Interviewer: A phenylalanine stands out in this site, flanked in sequence by an arginine and an aspartate. It belongs to the target, a restriction endonuclease from an Acholeplasmataceae bacterium, possibly just one domain of it.

The target reads: MMDIIKKDKNLPLKLIKDLPVLPRPYARDIYLFSTHVAGTSHAEGIDGIVRGLKEGDELRFLREPENMHDELAIAVITKKDEKIGYVPRFDNPVFARLLDAGKLLFGKIKAMSKIGNWHKIEIDIYLRD

The starting minibinder, 63 residues long, reads: DANEYLARYLQDELDRLARYEAAAEAGDEEAMEALAGYGYRDPKRRRKKYKLYRRLLRIFSRQ

Co-folded model of the target and the binder:
């Protein structure tokens, strides 16, 4: 880096183009919060979807700002693009703002259980920094 | 800048929560209702969210 700039305070734009790209810092996954997936009983085909899921599986978050019931809604999506529910409304305000500000969030399945007909899917939320 | 926006939002939320908690401890019914409206009747959930917001504030404030 300094070698390119070292000699001339009036470096031409051509030399600026030759500067190496700065190395990116290593990405880190920062645990933020544990919660559950809300509304799994309303997910189409949930029984079949859950059979294909396991602890540690990564989940995506998709903002639904057009959601008529909650403008801060965050859908929880599997790697197969299956919607399994939402981040709970009481938890979602900060995460919606992080996502809307361009931060990278993802989830991981922490635990799964079935209580009667309810699929309780517990998740950890991470920031990829 | 996104980090500045997020840090300000988080600081404002922490300040508001602290004020509501102080008022609720003093018996302020309006503050108790405000905490309940955030789903924070359970002290464990409140502390958990408070810890989250403080950690995020540190991340985005570049201490």
């Amino acid at each position: 880096m300094m070698d390119i700039i070292k000699k001339d305070k009036n470096l031409p734009l051509k030399l600026i183009k030759d500067l190496p790209v700065l190395p990116r810092p290593y990405a880190r996954d920062i645990y933020l919060f544990s919660t559950h997936v809300a509304g799994t009983s309303h997910a189409e085909g949930i029984d079949g979807i859950v059979r294909g899921l396991k602890e540690g599986d990564e989940l995506r978050f998709l903002r639904e700002p057009e959601n008529m019931h909650d403008e801060l809604a965050i859908a929880v999506i599997t790697k197969k693009d299956e919607k399994i529910g939402y981040v709970p409304r009481f938890d979602n305000p900060v995460f919606a703002r992080l996502l809307d500000a361009g931060k990278l969030l993802f989830g991981k399945i922490k635990a799964m259980s079935k209580i009667g007909n309810w699929h309780k899917i517990e998740i950890d939320i991470y920031l990829r920094d | 800048d996104a980090n500045e926006y997020l840090a300000r939002y988080l600081q404002d939320e922490l300040d508001r929560l602290a004020r509501y908690e102080a008022a609720a401890e003093a018996g302020d019914e309006e503050a108790m209702e405000a905490l309940a409206g955030y789903g924070y009747r359970d002290p464990k959930r409140r502390r958990k969210k408070y810890k989250l917001y403080r950690r995020l504030l540190r991340i985005f404030s570049r201490q």

How do they meet?

Designer: That phenylalanine is the target's Phe90. The binder's first helix lies along the target helix carrying Val94, Arg97 and Leu98, while its third runs from Phe90 across the strand holding Leu32 and Phe33. Every structure and change in binding here is computed, not measured.

Interviewer: The opening step swaps binder Arg41 to Ala and Arg55 to Lys. Loop residue Arg41 has no lasting target contact; Arg55, in helix 3, hydrogen-bonds to the backbone of target Tyr31 and Leu32. Is binding better, or not?

Designer: Better, the prediction says, so both swaps enter the baseline, our best design so far. Lys55 keeps only the Tyr31 bond, and Ala41 makes no steady contact. That doesn't explain the gain, and neither swap can take sole credit.

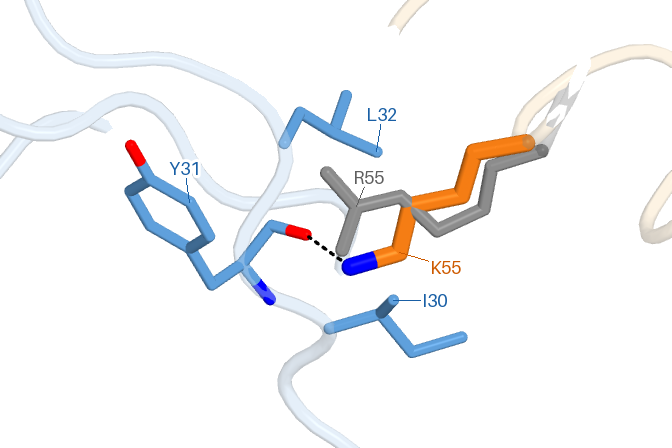
Binder Arg55 to Lys near target Ile30, Tyr31 and Leu32, with the old side chain gray, the new one orange and target residues blue. Each close-up shows one of several predicted models, with close polar atoms joined by dashes; some don't hold up in repeat predictions, and the text doesn't count them.

Interviewer: Now binder Tyr38 to Phe and Arg62 to Leu. Tyr38, in a loop, rests against target Arg89 and Phe90, hydrogen-bonding to the former. Arg62, in helix 3, sits near the target's like-charged Arg28. Does the variant hold on as well?

Designer: Just as well, in the model, so the baseline stays. Phe38 keeps both contacts without the hydrogen bond, and Leu62 removes the charge pairing. The effects may be small, or may cancel.

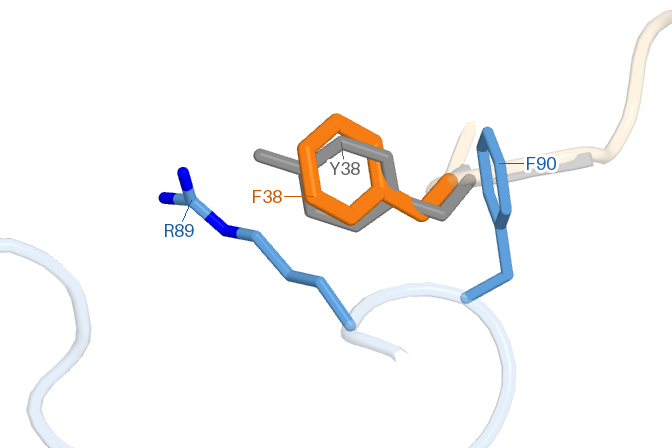
Binder Tyr38 to Phe beside target Arg89 and Phe90.

Interviewer: Take binder Leu6 to Ala with Arg45 to Ser. Leu6, in helix 1, nestles among target Arg97, Leu98, Ala101 and Lys103; Arg45, in helix 3, leans on Phe90. Would that tighten or loosen the grip?

Designer: Loosen it greatly, by prediction. Ala6 only grazes Leu98 and Ser45 loses Phe90, though binder Lys49 gains a salt bridge to target Asp91. Lost packing is the likely cause, but I can't divide it between the swaps.

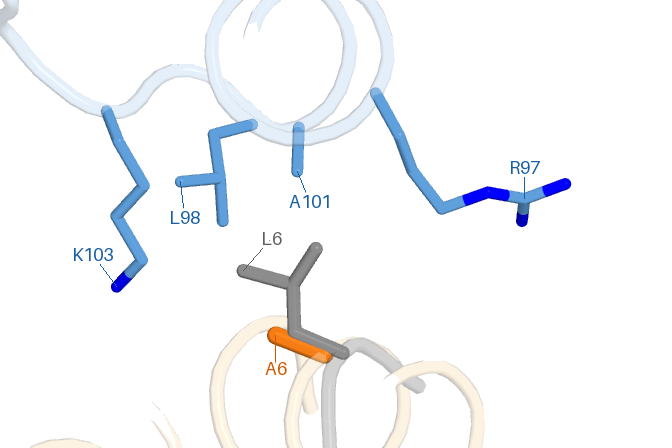
Binder Leu6 to Ala among target Arg97, Leu98, Ala101 and Lys103.

Interviewer: Binder Tyr9, in helix 1, covers target Val94 and Arg97. Does Tyr9 to Trp compromise binding?

Designer: No, it's predicted to match the baseline, which stands. Trp9 covers the same pair, so either flat ring seems adequate, and the extra size buys nothing.

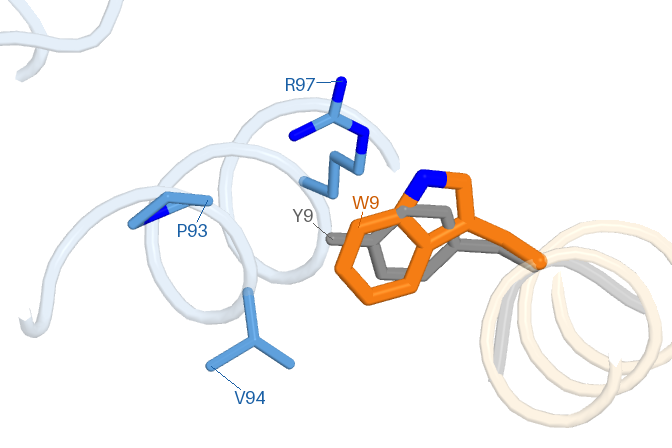
Binder Tyr9 to Trp by target Pro93, Val94 and Arg97.

Interviewer: Binder Tyr5, on the same helix, just brushes target Arg97. Is binding better after Tyr5 to Glu?

Designer: Not better; the prediction is about unchanged, and we keep Tyr5. Glutamate could pair with arginine, but Glu5 finds no stable partner on the target. This position seems peripheral.

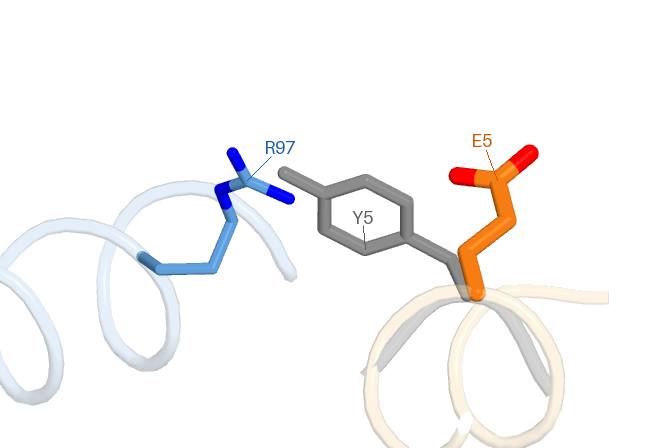
Binder Tyr5 to Glu near target Arg97.

Interviewer: Next, binder Ala2 to Leu and Tyr9 to Leu. Ala2, early in helix 1, skims target Ala101, and Tyr9 spans Val94 and Arg97. Does this variant hold on as well?

Designer: No, it's expected to hold on far less well. Leu2 settles against Ala101 and binder Glu13 gains a salt bridge to Arg97, but Leu9 misses Val94 and binder Leu6 loses Arg97. Losing the ring may be the problem, though Leu2 could also contribute.

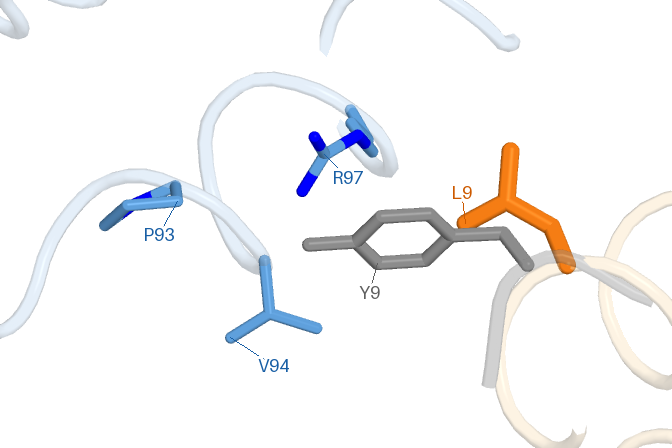
Binder Tyr9 to Leu by target Pro93, Val94 and Arg97.

Interviewer: Would binder Leu6 to Glu tighten or loosen the grip? That's the leucine amid target Arg97, Leu98, Ala101 and Lys103.

Designer: Loosen it sharply, the model says. Glu6 forms a salt bridge with Arg97 but gives up the leucine's packing. Binder Tyr9 also loses Val94, while Lys55 picks up target Leu32. Despite its charged neighbours, this spot apparently wants hydrophobic bulk; arginine and lysine have long hydrocarbon stems that a leucine can lie against.

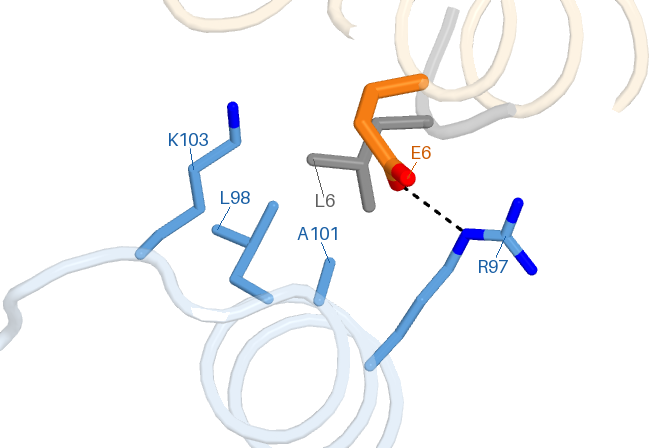
Binder Leu6 to Glu among target Arg97, Leu98, Ala101 and Lys103.

Interviewer: Binder Leu56, in helix 3, touches target Leu32 and Leu98. Does Leu56 to Ser compromise binding?

Designer: Yes, the prediction is worse. Ser56 hardly reaches Leu32 and loses Leu98, although binder Leu52 gains Val94. A small polar side chain probably leaves the space between those target leucines poorly filled.

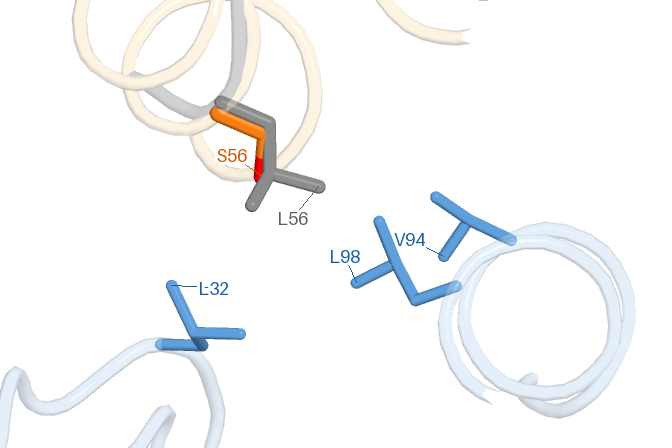
Binder Leu56 to Ser near target Leu32, Val94 and Leu98.

Interviewer: A turn further on, binder Phe60 meets target Leu98, Lys103 and Leu127. Is binding better after Phe60 to Leu?

Designer: Neither better nor worse, as computed, so Phe60 stays. Leu60 retains just a light touch on Lys103. The contacts don't explain why so much lost packing costs so little.

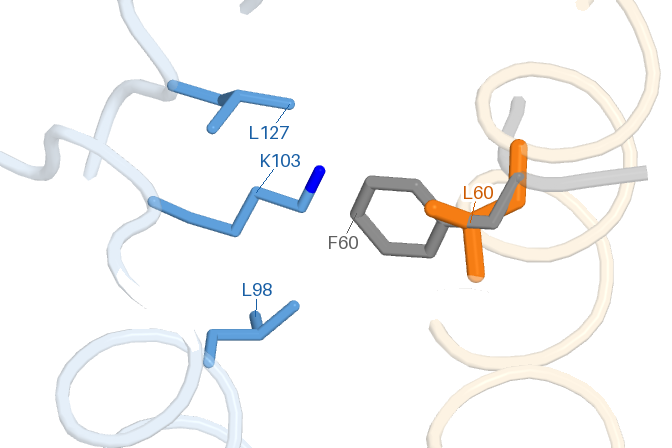
Binder Phe60 to Leu near target Leu98, Lys103 and Leu127.

Interviewer: What about binder Leu6 to Arg, in that niche of target Arg97, Leu98, Ala101 and Lys103? Does it hold on as well?

Designer: No, predicted binding is far worse. The model can't place this binder reliably, so there are no contacts to read. Plausibly a long, charged side chain suits the hydrophobic niche poorly, with repulsion from Arg97 and Lys103 adding to the trouble.

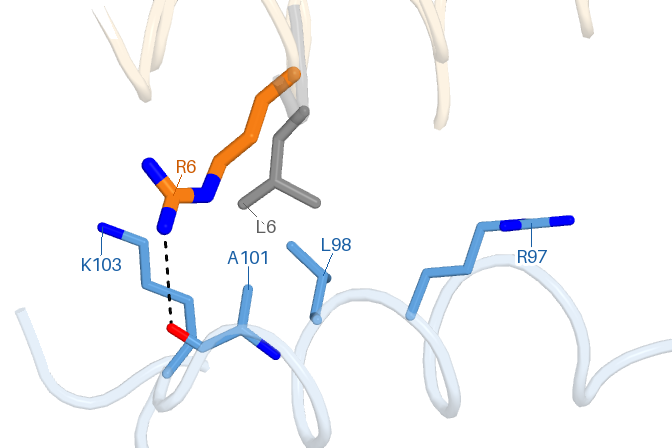
Binder Leu6 to Arg, with target Arg97, Leu98, Ala101 and Lys103.

Interviewer: Binder Arg45 lies against target Phe90. Would Arg45 to Lys tighten or loosen the grip?

Designer: Neither, likely; the prediction is level and the baseline stays. Lys45 lies against the same ring, presumably because it also offers a long stem and a positive tip.

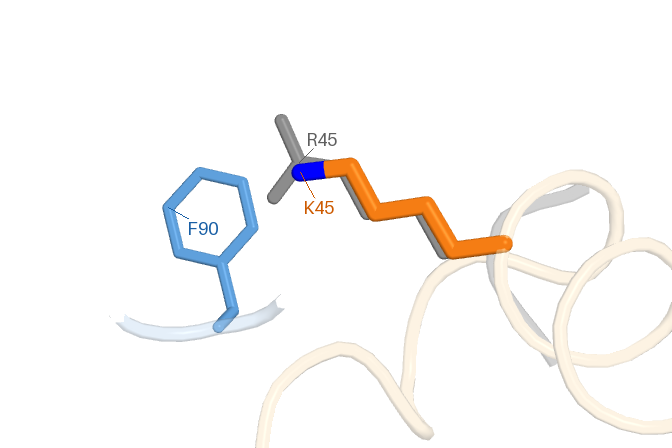
Binder Arg45 to Lys beside target Phe90.

Interviewer: Now binder Arg45 to Phe, at that Phe90 contact, with Leu56 to Met, where the leucine bridges target Leu32 and Leu98. Does the pair compromise binding?

Designer: Yes, in the model it does. Yet Phe45 still meets Phe90, and Met56 keeps both leucines and adds Val94. The contacts offer no explanation. The lost charge or methionine's greater flexibility might matter, but this step can't separate them.

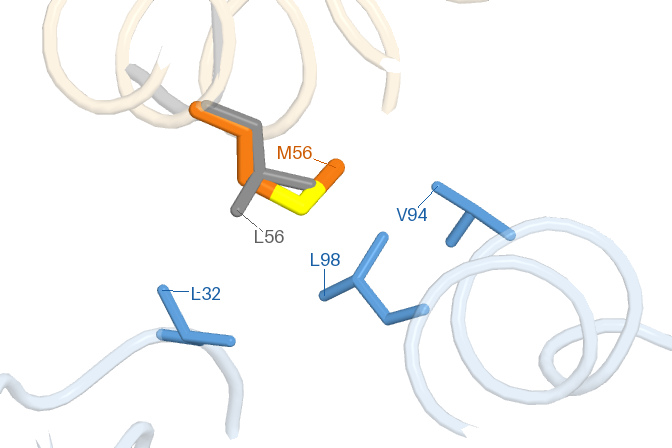
Binder Leu56 to Met near target Leu32, Val94 and Leu98.

Interviewer: Binder Leu10, in helix 1, makes only glancing contact with target Val94. Is binding better after Leu10 to Tyr?

Designer: No, it's predicted to be much worse. Tyr10 presses against Val94 and Leu98 and hydrogen-bonds to Val94's backbone. Binder Tyr5 engages Arg97 and Leu52 reaches Val94, but Tyr9 loses Val94. The bulky ring may disturb how the helix sits, so added contacts needn't mean a better fit.

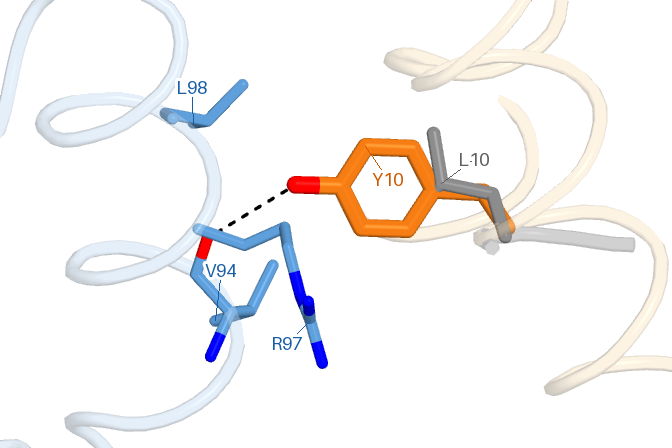
Binder Leu10 to Tyr by target Val94, Arg97 and Leu98.

Interviewer: Consider binder Leu52 to Trp with Phe60 to Arg, both in helix 3. Leu52 sits among target Leu32, Phe33 and Phe95; Phe60 meets Leu98, Lys103 and Leu127. Does the variant hold on as well?

Designer: Far less well, by prediction, and no dependable bound arrangement emerges. Tryptophan may be too big for the leucine's space, and arginine brings positive charge toward Lys103. Either or both could be responsible.

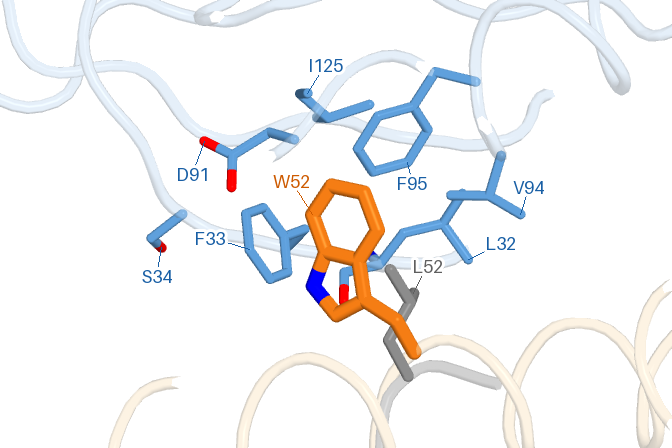
Binder Leu52 to Trp, with the variant laid onto the earlier design's pose, among target Leu32, Phe33, Ser34, Asp91, Val94, Phe95 and Ile125.

Interviewer: Binder Tyr53, also in helix 3, rests on target Val94. Would Tyr53 to Phe tighten or loosen the grip?

Designer: Neither, the model suggests, and the baseline is unchanged. Phe53 keeps the Val94 contact, so the hydroxyl appears dispensable.

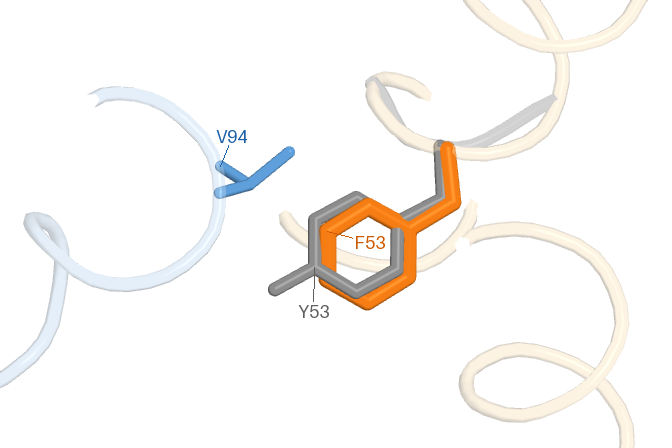
Binder Tyr53 to Phe beside target Val94, with the old binder laid onto the new pose.

Interviewer: Binder Tyr38, in the loop, contacts target Arg89 and Phe90, with a hydrogen bond to Arg89. Does Tyr38 to Arg compromise binding?

Designer: No, it's a predicted improvement, and it joins the baseline. Arg38 keeps both neighbours, adds target Leu72 and Pro93, hydrogen-bonds to Asn92 and forms a salt bridge with Asp70. Binder Arg45 also gains a salt bridge to Asp91. These partners, which neither ring engages, probably outweigh the like charge of nearby Arg89.

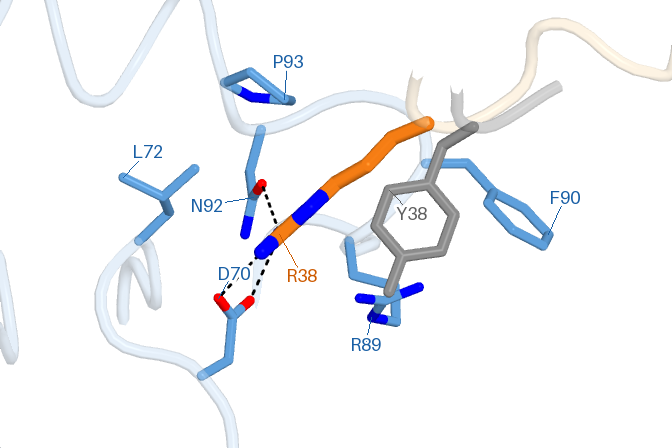
Binder Tyr38 to Arg among target Asp70, Leu72, Arg89, Phe90, Asn92 and Pro93.

Interviewer: On that baseline, is binding better after binder Tyr5 to Phe, where the tyrosine grazes target Arg97?

Designer: Not better; it computes about the same, so Tyr5 remains. Phe5, like the glutamate, makes no lasting target contact, again suggesting this position contributes little.

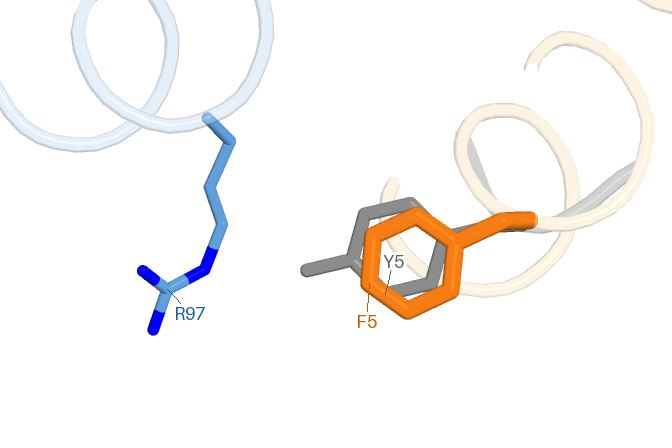
Binder Tyr5 to Phe near target Arg97.

Interviewer: Binder Lys49, in helix 3, hydrogen-bonds to the backbone of target Phe90. Does the Lys49 to His variant hold on as well?

Designer: Yes, just as well in the prediction, and we keep the lysine. His49 preserves that bond, adds another to target Asp91 and touches Phe33, while binder Arg38 bonds to Arg89's backbone. Why these additions bring no gain isn't evident.

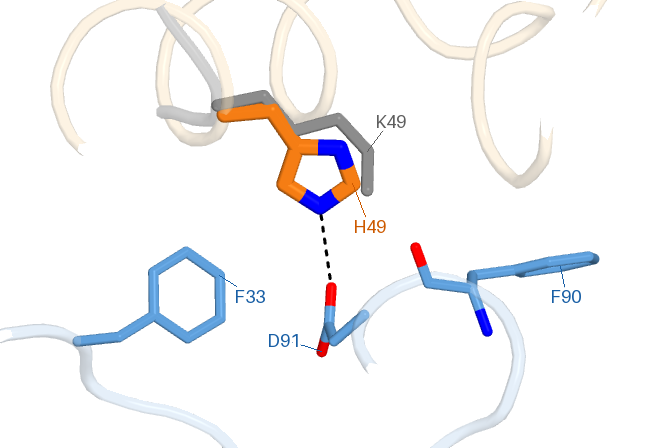
Binder Lys49 to His by target Phe33, Phe90 and Asp91.

Interviewer: Which design is best overall?

Designer: The one carrying Arg41 to Ala, Arg55 to Lys and Tyr38 to Arg. Its predicted binding is far better than the start's, and its interface is modelled with confidence.

Its sequence is: DANEYLARYLQDELDRLARYEAAAEAGDEEAMEALAGRGYADPKRRRKKYKLYRKLLRIFSRQ

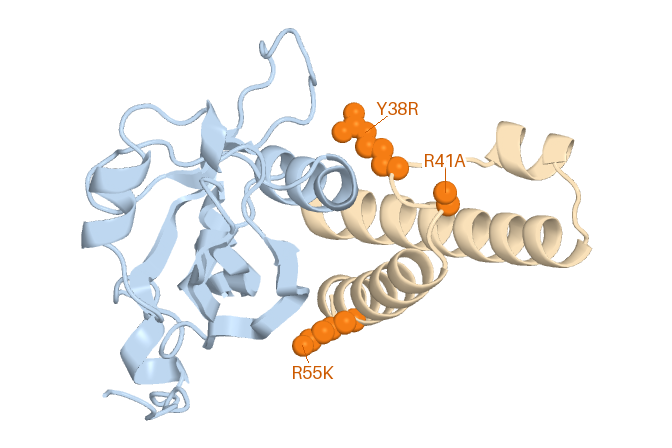
The whole final complex, with the target pale blue, the binder pale orange and side chains that differ from the start as orange spheres.

Interviewer: So what does this target want from a binder?

Designer: The predictions favor hydrophobic side chains of the right size over the target's Leu32, Val94 and Leu98. On the binder, that means leucine at 6 and 56, tyrosine or tryptophan at 9, and tyrosine or phenylalanine at 53. Leucine at 52 is the cautious choice, and 60 accepts phenylalanine or leucine.

Around target Phe90 they favor polar reach: arginine at binder position 38 toward Asp70 and Asn92, arginine or lysine at 45, and lysine or histidine at 49. Lysine at 55 bonds to the target's strand backbone, though its benefit is seen only together with Ala41. Position 5 is permissive.

They disfavor either charge at 6, serine at 56 and tyrosine at 10, and, less certainly because the swaps come in pairs, alanine at 6, leucine at 9, tryptophan at 52 and arginine at 60. Above all, they argue against trading well-fitted hydrophobic packing for a salt bridge.